# Variants of a nanobody against methylated-DNA--protein-cysteine methyltransferase

The target is methylated-DNA--protein-cysteine methyltransferase from Gammaproteobacteria.

Target sequence: MSNSSQHKEAIYLALMTIPAGKVVTYGELARLAGLPGAARLAGTLMAGLSENTALPWHRVINAQGRISLPENSPARNMQQTRLEAEGVIFERGKINLRIYSYNAEPTRSNTHKK

Starting nanobody, numbered sequentially along the chain: DVQLVESGGGLVQPGGSLRLSCAASGFIGSIEIMGWFRQAPGKEREFIGSILTSSGSTFYAVSEKGRFTISRDNSKNTLYLQMNSLRPEDTAVYYCAAADLSLPRGGYQYWGQGTLVTVSS

This is the structural model for those sequences.
């Protein structure tokens, strides 16, 4: 298994730990996965996910507290709707990260390769 | 559909060890992630750790600091949580959870009923 595949698995497993009603930034997701400084990788992985996945990609936002997706895209509307259903409040398109940010310690991973 | 049944909970003295089991049954072939959570009275549910069913890669919450080990027996479709050096703060209901990542719902879709672990003070 490659380092790239191992990093993807770590980011996906970290993403699964974020509870409903909380958000993280791309940098925070990477840090939670044990990959500090890998915000670009986290962003690339989120952009590559199907909207129908059980991975809670909708809980990942940019460092300004905003959804990164284009204003008129169906995916942006879906992300906002899902966050609002979980109790997250937007004010002028922005989420108050002091209230809604998930502040978990980084996880650690062990990989079995055969 | 998927059913998860935890077992192995009970009363244990501080410093002791306990092994929890989670038997998975039903349509389990689509399950990609399994995990352990716990909930102490009056507190939010807390992530303990998880395992990918394909690779066996494990991830743990840093707060348990290496005291807990997740493993899985593929032949029995059973997830284990080995807990060592138990403290009164570990007293909680422990839950097994499973996720099919192809479903359109976020997070873990399947949950067991839980097994109570009491660490006497």
């Amino acid at each position: 298994m490659s380092n790239s595949s191992q990093h993807k698995e770590a980011i996906y497993l970290a993403l699964m730990t974020i509870p409903a009603g909380k958000v993280v930034t791309y940098g925070e997701l990477a840090r939670l996965a044990g990959l500090p400084g890998a915000a670009r990788l986290a962003g690339t992985l989120m952009a590559g996910l199907s909207e129908n996945t059980a991975l809670p990609w909708h809980r990942v936002i940019n460092a300004q507290g905003r959804i990164s997706l284009p204003e008129n895209s169906p995916a942006r509307n879906m992300q906002q709707t899902r966050l609002e259903a979980e109790g997250v409040i937007f004010e002028r398109g922005k989420i108050n990260l002091r209230i809604y940010s998930y502040n978990a310690e980084p996880t650690r991973s062990n990989t079995h390769k055969k | 559909d998927v059913q998860l049944v935890e077992s192995g909970g009970g009363l244990v003295q501080p410093g002791g060890s306990l092994r929890l089991s989670c038997a998975a049954s039903g349509f389990i072939g689509s399950i990609e992630i399994m995990g352990w959570f716990r909930q102490a009275p009056g507190k939010e549910r807390e992530f303990i750790g998880s395992i990918l069913t394909s690779s066996g890669s494990t991830f743990y919450a840093v707060s348990e600091k290496g005291r807990f080990t997740i493993s899985r027996d593929n032949s029995k479709n059973t997830l284990y949580l080995q807990m060592n050096s138990l403290r009164p703060e570990d007293t909680a209901v422990y839950y097994c959870a499973a996720a099919d990542l192809s479903l359109p719902r976020g997070g873990y879709q399947y949950w067991g009923q839980g097994t109570l672990v009491t660490v006497s003070s």

All structures and binding outcomes here are computed predictions, and none has been measured.

1. The starting design is our first template, meaning the best design so far. This variant changes phenylalanine 59 to tyrosine in CDR2 and alanine 99 to isoleucine in CDR3. The template has no reliable pose, so neither old residue has assignable contacts. With both changes, the binder is expected to bind less tightly. Its placement stays uncertain, and the two effects cannot be separated.

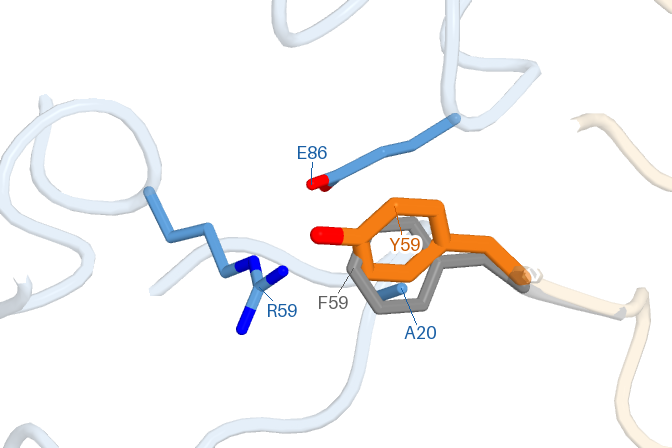
Phenylalanine 59 to tyrosine, with the old binder laid onto the new pose, the old side chain gray, the new one orange, and target Ala20, Arg59 and Glu86 blue. Each close-up shows one of several predicted models, with close polar atoms joined by dashes; the description keeps to bonds found in a majority of the models.

2. Next is tyrosine 108 to isoleucine in CDR3, again with no known contacts. In the prediction, association with the target seems to deteriorate. Losing the aromatic ring may matter, but there is no dependable interface to check this against.

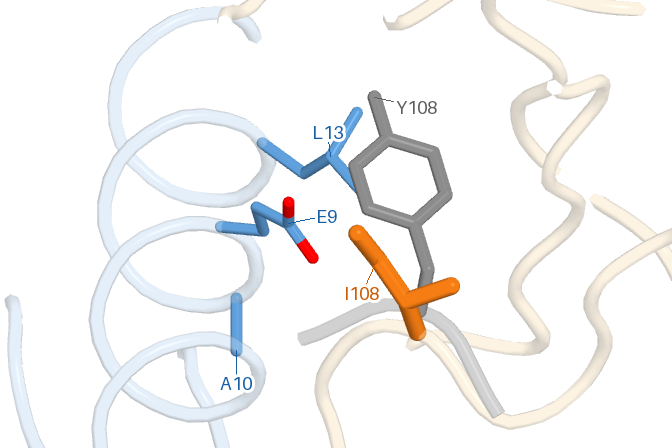
Tyrosine 108 to isoleucine, overlaid on the new pose, with target Glu9, Ala10 and Leu13.

3. Changing leucine 103 to serine puts a small polar side chain at a CDR3 position whose partners are undefined. Predicted binding holds. The pose remains unresolved, and the template keeps its leucine.

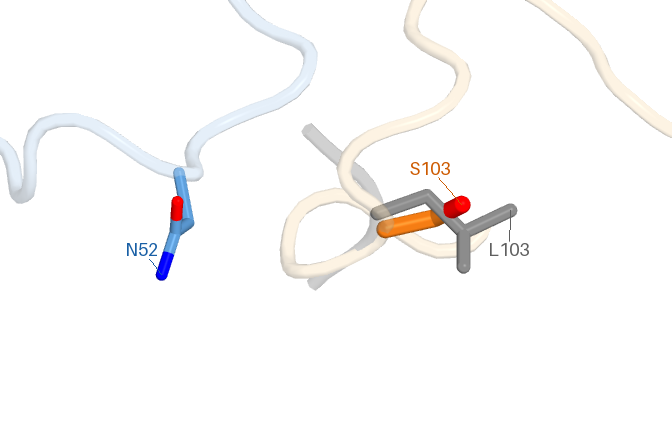
Leucine 103 to serine, with target Asn52.

4. Serine 55 to phenylalanine replaces a CDR2 hydroxyl of unknown contacts with a large ring. The calculation suggests a binder inferior to the template. Neither model is certain enough to show why.

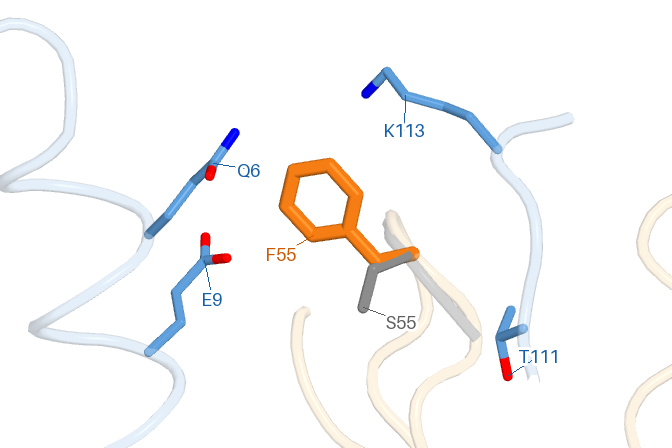
Serine 55 to phenylalanine, overlaid on the new pose, with target Gln6, Glu9, Thr111 and Lys113.

5. Back in the still unplaced CDR3, the change is tyrosine 108 to asparagine. The binder is expected to bind less tightly. No clear pose emerges, but a short amide is apparently a poor substitute for the phenol.

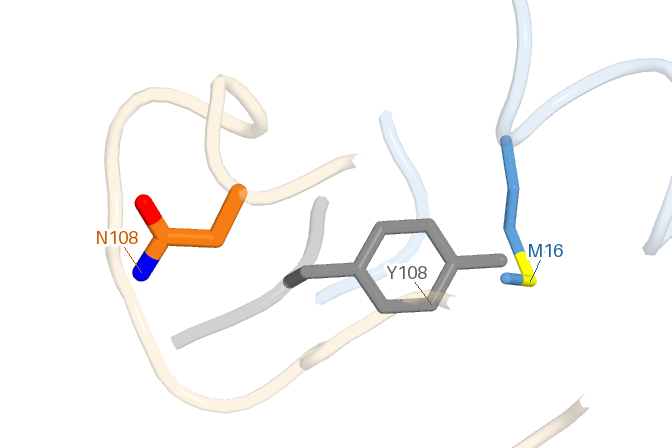
Tyrosine 108 to asparagine, with target Met16.

6. Tyrosine 108 to methionine puts a flexible hydrophobic chain at the same position. The modelled association seems to deteriorate, again without a trustworthy pose. With branched, polar and flexible replacements all behind, I suspect that the tyrosine ring itself matters.

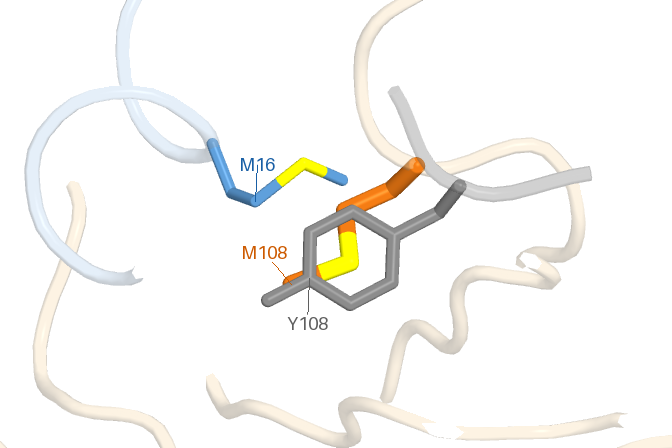
Tyrosine 108 to methionine, with target Met16.

7. This variant combines threonine 58 to serine in CDR2 with glycine 106 to isoleucine in CDR3; neither old residue has defined contacts. Predicted binding improves greatly, and the complex now has a credible pose. Ile106 rests against Ala54, Pro56 and His58 in a target loop, while Ser58 only grazes target Leu13. New nonpolar contact from the isoleucine is a plausible reason, though neither change is tested alone. Both enter the template.

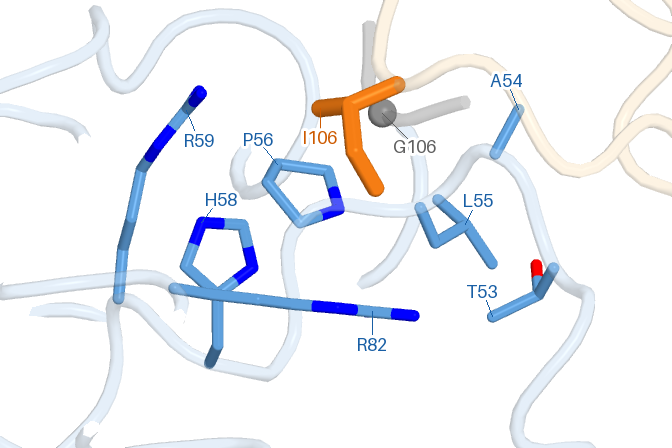
Glycine 106 to isoleucine, with target residues including Ala54, Pro56 and His58.

8. Two CDR2 neighbours change together, isoleucine 51 to asparagine and leucine 52 to isoleucine. In the template, Ile51 brushes target Leu13, and Leu52 lies against Glu9 and Leu13 on a target helix. The variant is predicted to be far inferior to the template, and its pose becomes unreliable. Asparagine may unsettle the binder's hydrophobic packing, or the beta-branched isoleucine may fit the helix poorly; we cannot tell which.

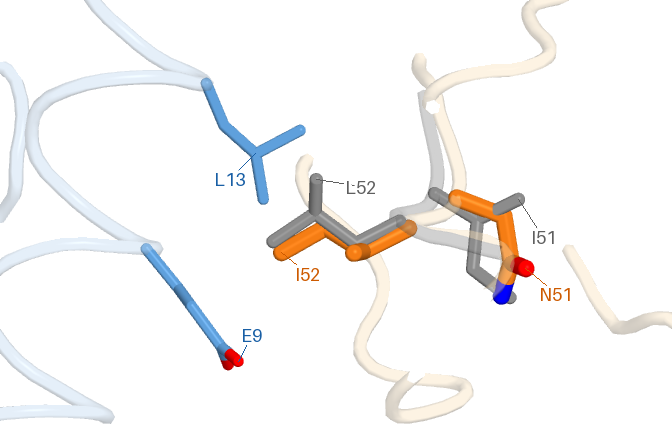
Isoleucine 51 to asparagine and leucine 52 to isoleucine, overlaid on the template's pose, with target Glu9 and Leu13.

9. Glycine 107 to tyrosine alters a CDR3 residue whose backbone hydrogen-bonds to that of target Ala54. The binder is expected to bind much less tightly and can no longer be placed with confidence. Such a close approach of two main chains probably leaves little room for a ring.

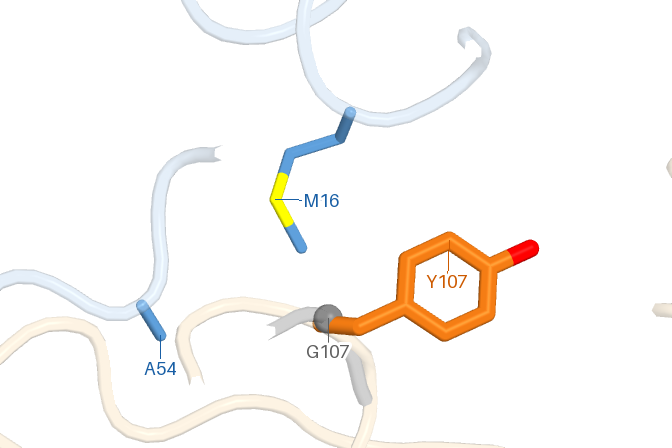
Glycine 107 to tyrosine, overlaid on the template's pose, with target Met16 and Ala54.

10. Phenylalanine 59 to leucine trims a CDR2 side chain that covers target Leu13, Ala14, Thr17 and Leu32. The computed association seems to hold. Leu59 reaches only Leu13 and Ala14, suggesting that hydrophobic cover of this part of the patch is enough. The template retains phenylalanine.

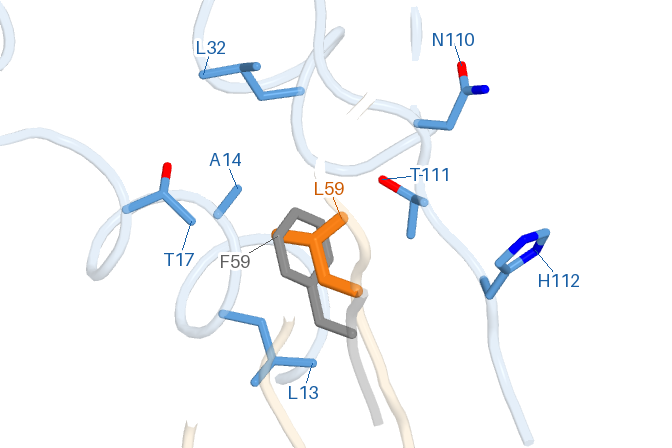
Phenylalanine 59 to leucine, with target residues including Leu13, Ala14, Thr17 and Leu32.

11. Glycine 107 to isoleucine adds a branched side chain at the main-chain hydrogen bond with target Ala54. Predicted binding worsens sharply, and no convincing pose remains. Since tyrosine behaves similarly, the loop probably needs glycine's small size or its unusual backbone freedom.

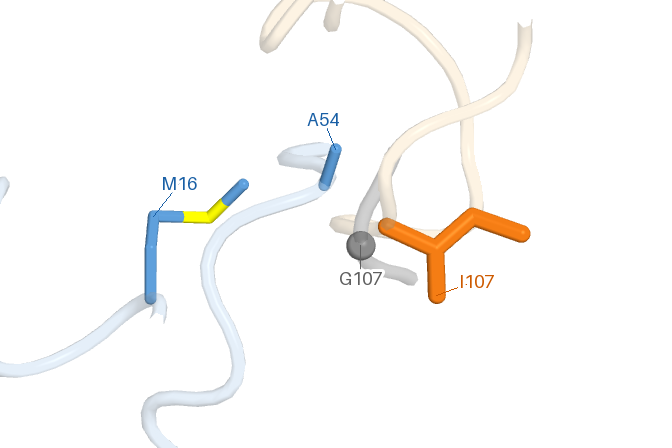
Glycine 107 to isoleucine, overlaid on the template's pose, with target Met16 and Ala54.

12. Leucine 103 to serine returns, now on the template carrying Ser58 and Ile106, where Leu103 shares a backbone hydrogen bond with target Ala54. The variant is predicted to be superior to the template and replaces it. Ser103 keeps the same bond, so the contacts do not explain the gain. The change is neutral in variant 3, which suggests that its value depends on the surrounding sequence.

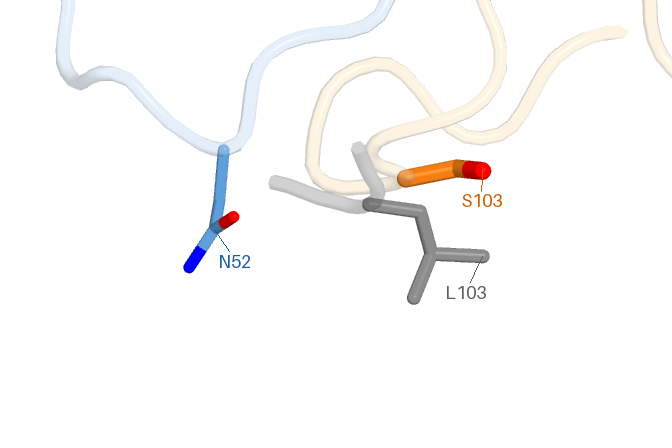
Leucine 103 to serine, with target Asn52.

13. Serine 50 to tyrosine enlarges a CDR2 residue that just reaches target Leu13. The binder is expected to bind far less tightly, and its placement becomes uncertain. The serine's light contact may reflect a narrow space that cannot accommodate a ring.

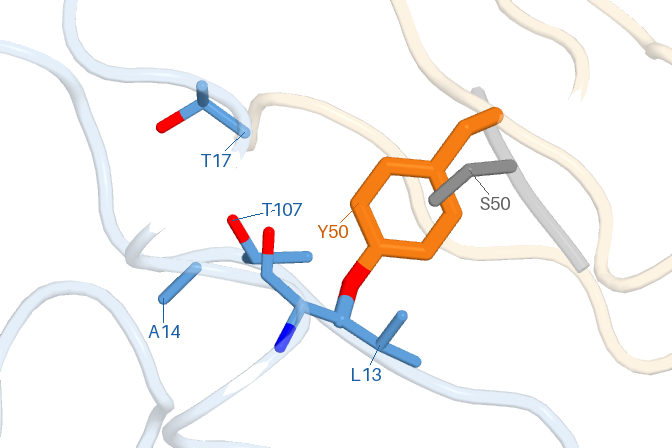
Serine 50 to tyrosine, with target Leu13, Ala14, Thr17 and Thr107.

14. Leucine 52 to proline changes the CDR2 residue lying on target Glu9 and Leu13. The modelled association seems to deteriorate, although Pro52 touches both. Binder Ser54 gains a hydrogen bond to Glu9 as Ser57 loses its own, and binder Ile33 loses contact with target Met16. Proline's constrained backbone may shift the loop into a less suitable shape.

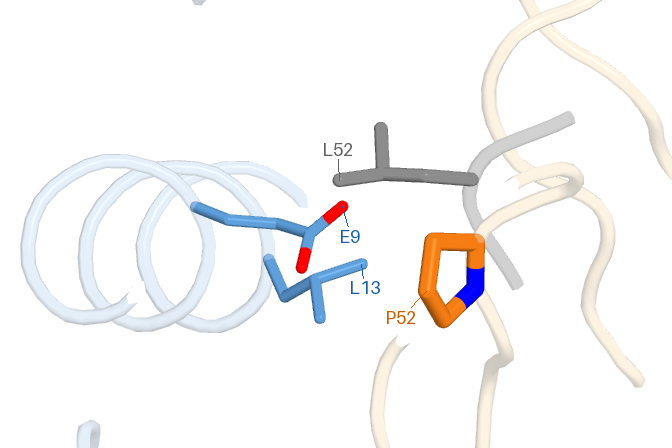
Leucine 52 to proline, with target Glu9 and Leu13.

15. Tyrosine 108 to leucine removes a CDR3 ring that, in this template, leans on target Met16. Predicted binding worsens greatly, leaving no reliable pose. Aromatic rings often pair favorably with methionine sulfur, which could explain this result and the earlier replacements, all of them nonaromatic.

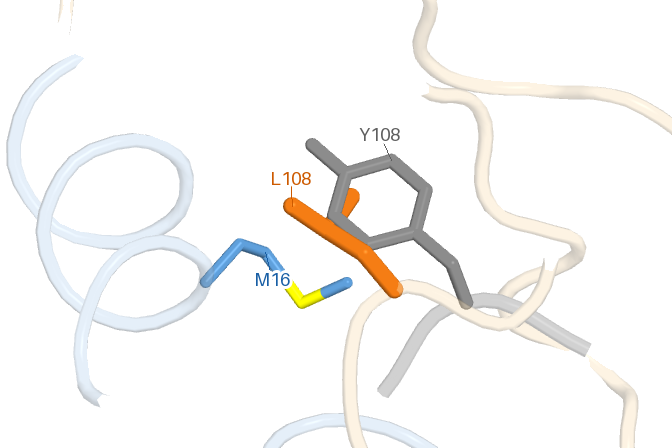
Tyrosine 108 to leucine, with target Met16.

16. Alanine 99 to methionine lengthens a CDR3 side chain in marginal contact with target Met16. The calculation makes this binder far inferior to the template and cannot settle its pose. Crowding is a likely cause, consistent with variant 1, although the isoleucine there comes with a second change.

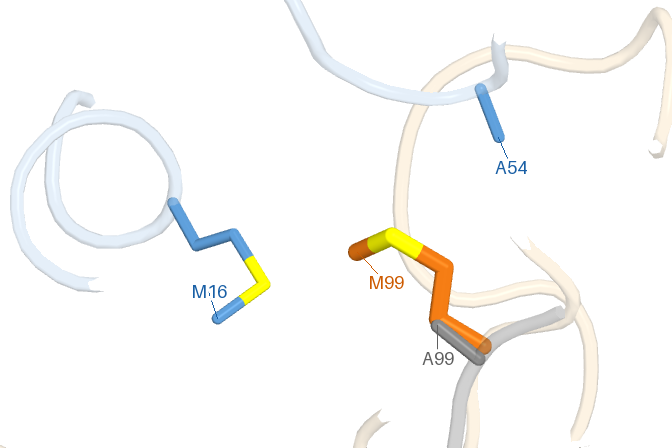
Alanine 99 to methionine, with target Met16 and Ala54.

17. Here serine 50 to tyrosine accompanies phenylalanine 59 to threonine in CDR2. Ser50 skims target Leu13, while Phe59 spans target Leu13, Ala14, Thr17 and Leu32. The binder is expected to bind much less tightly, with no well-defined interface. Tyr50 alone produces a large loss in variant 13, so we learn little about the threonine.

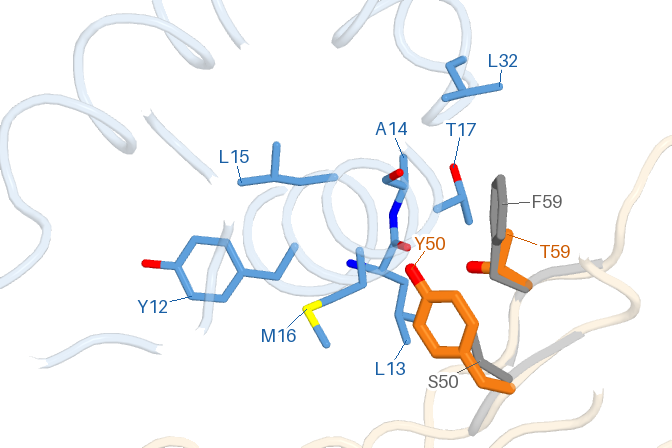
Serine 50 to tyrosine and phenylalanine 59 to threonine, overlaid on the template's pose, with target residues including Leu13, Ala14, Thr17 and Leu32.

18. Leucine 52 to phenylalanine places a ring at the CDR2 contact with target Glu9 and Leu13. In the prediction, association seems to improve, and the change is kept. Phe52 retains both contacts and adds target Tyr12, so broader cover of the helix is the likely benefit. Binder Ile33 loses its contact with target Met16, as it does with proline, so that loss alone does not appear to decide the outcome.

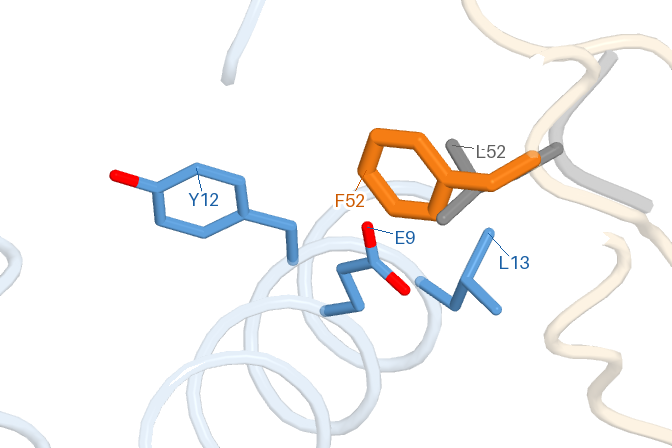
Leucine 52 to phenylalanine, with target Glu9, Tyr12 and Leu13.

The best design overall is variant 18, which differs from the start by Phe52, Ser58, Ser103 and Ile106. It has a confidently modelled interface and is predicted to bind far better than the starting nanobody.

Final sequence: DVQLVESGGGLVQPGGSLRLSCAASGFIGSIEIMGWFRQAPGKEREFIGSIFTSSGSSFYAVSEKGRFTISRDNSKNTLYLQMNSLRPEDTAVYYCAAADLSSPRIGYQYWGQGTLVTVSS

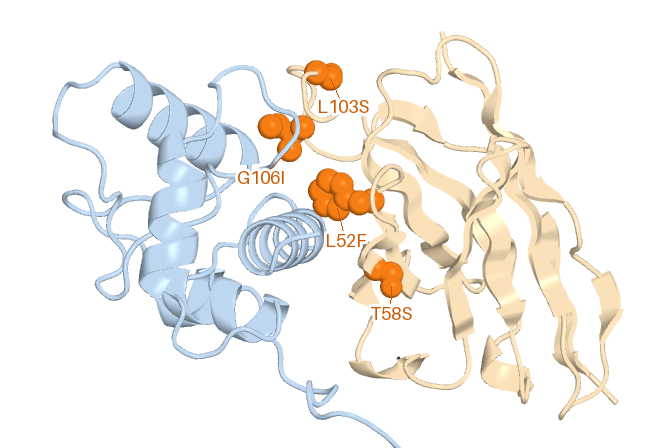
The whole final complex, with the target pale blue, the binder pale orange, and side chains that differ from the start as orange spheres.

The predictions favor a binder that engages both the target helix from Glu9 to Thr17 and the target loop around Ala54. On the helix, they favor hydrophobic cover of Leu13, with phenylalanine at binder position 52 and phenylalanine or leucine at 59. In the final model, binder Ile33 also meets Leu13, framework Phe47 covers target Thr17, and binder Ser55 and Ser57 hydrogen-bond to target Glu9.

At the loop, the favored design makes backbone hydrogen bonds to target Ala54 through its Leu101, Ser103 and Gly107. Binder Ile106, whose benefit is seen only together with Ser58, adds nonpolar contact beside them, while binder Leu101 and Tyr108 rest on target Met16.

The predictions argue against bulky replacements for binder Ser50, Ala99 or Gly107, against proline at 52, and against trading Tyr108 for a nonaromatic residue. Phenylalanine at 55 is also disfavored, at least in the starting design. Overall, they favor broad side chains over the target's hydrophobic patches and small ones where the two proteins appear to approach most closely.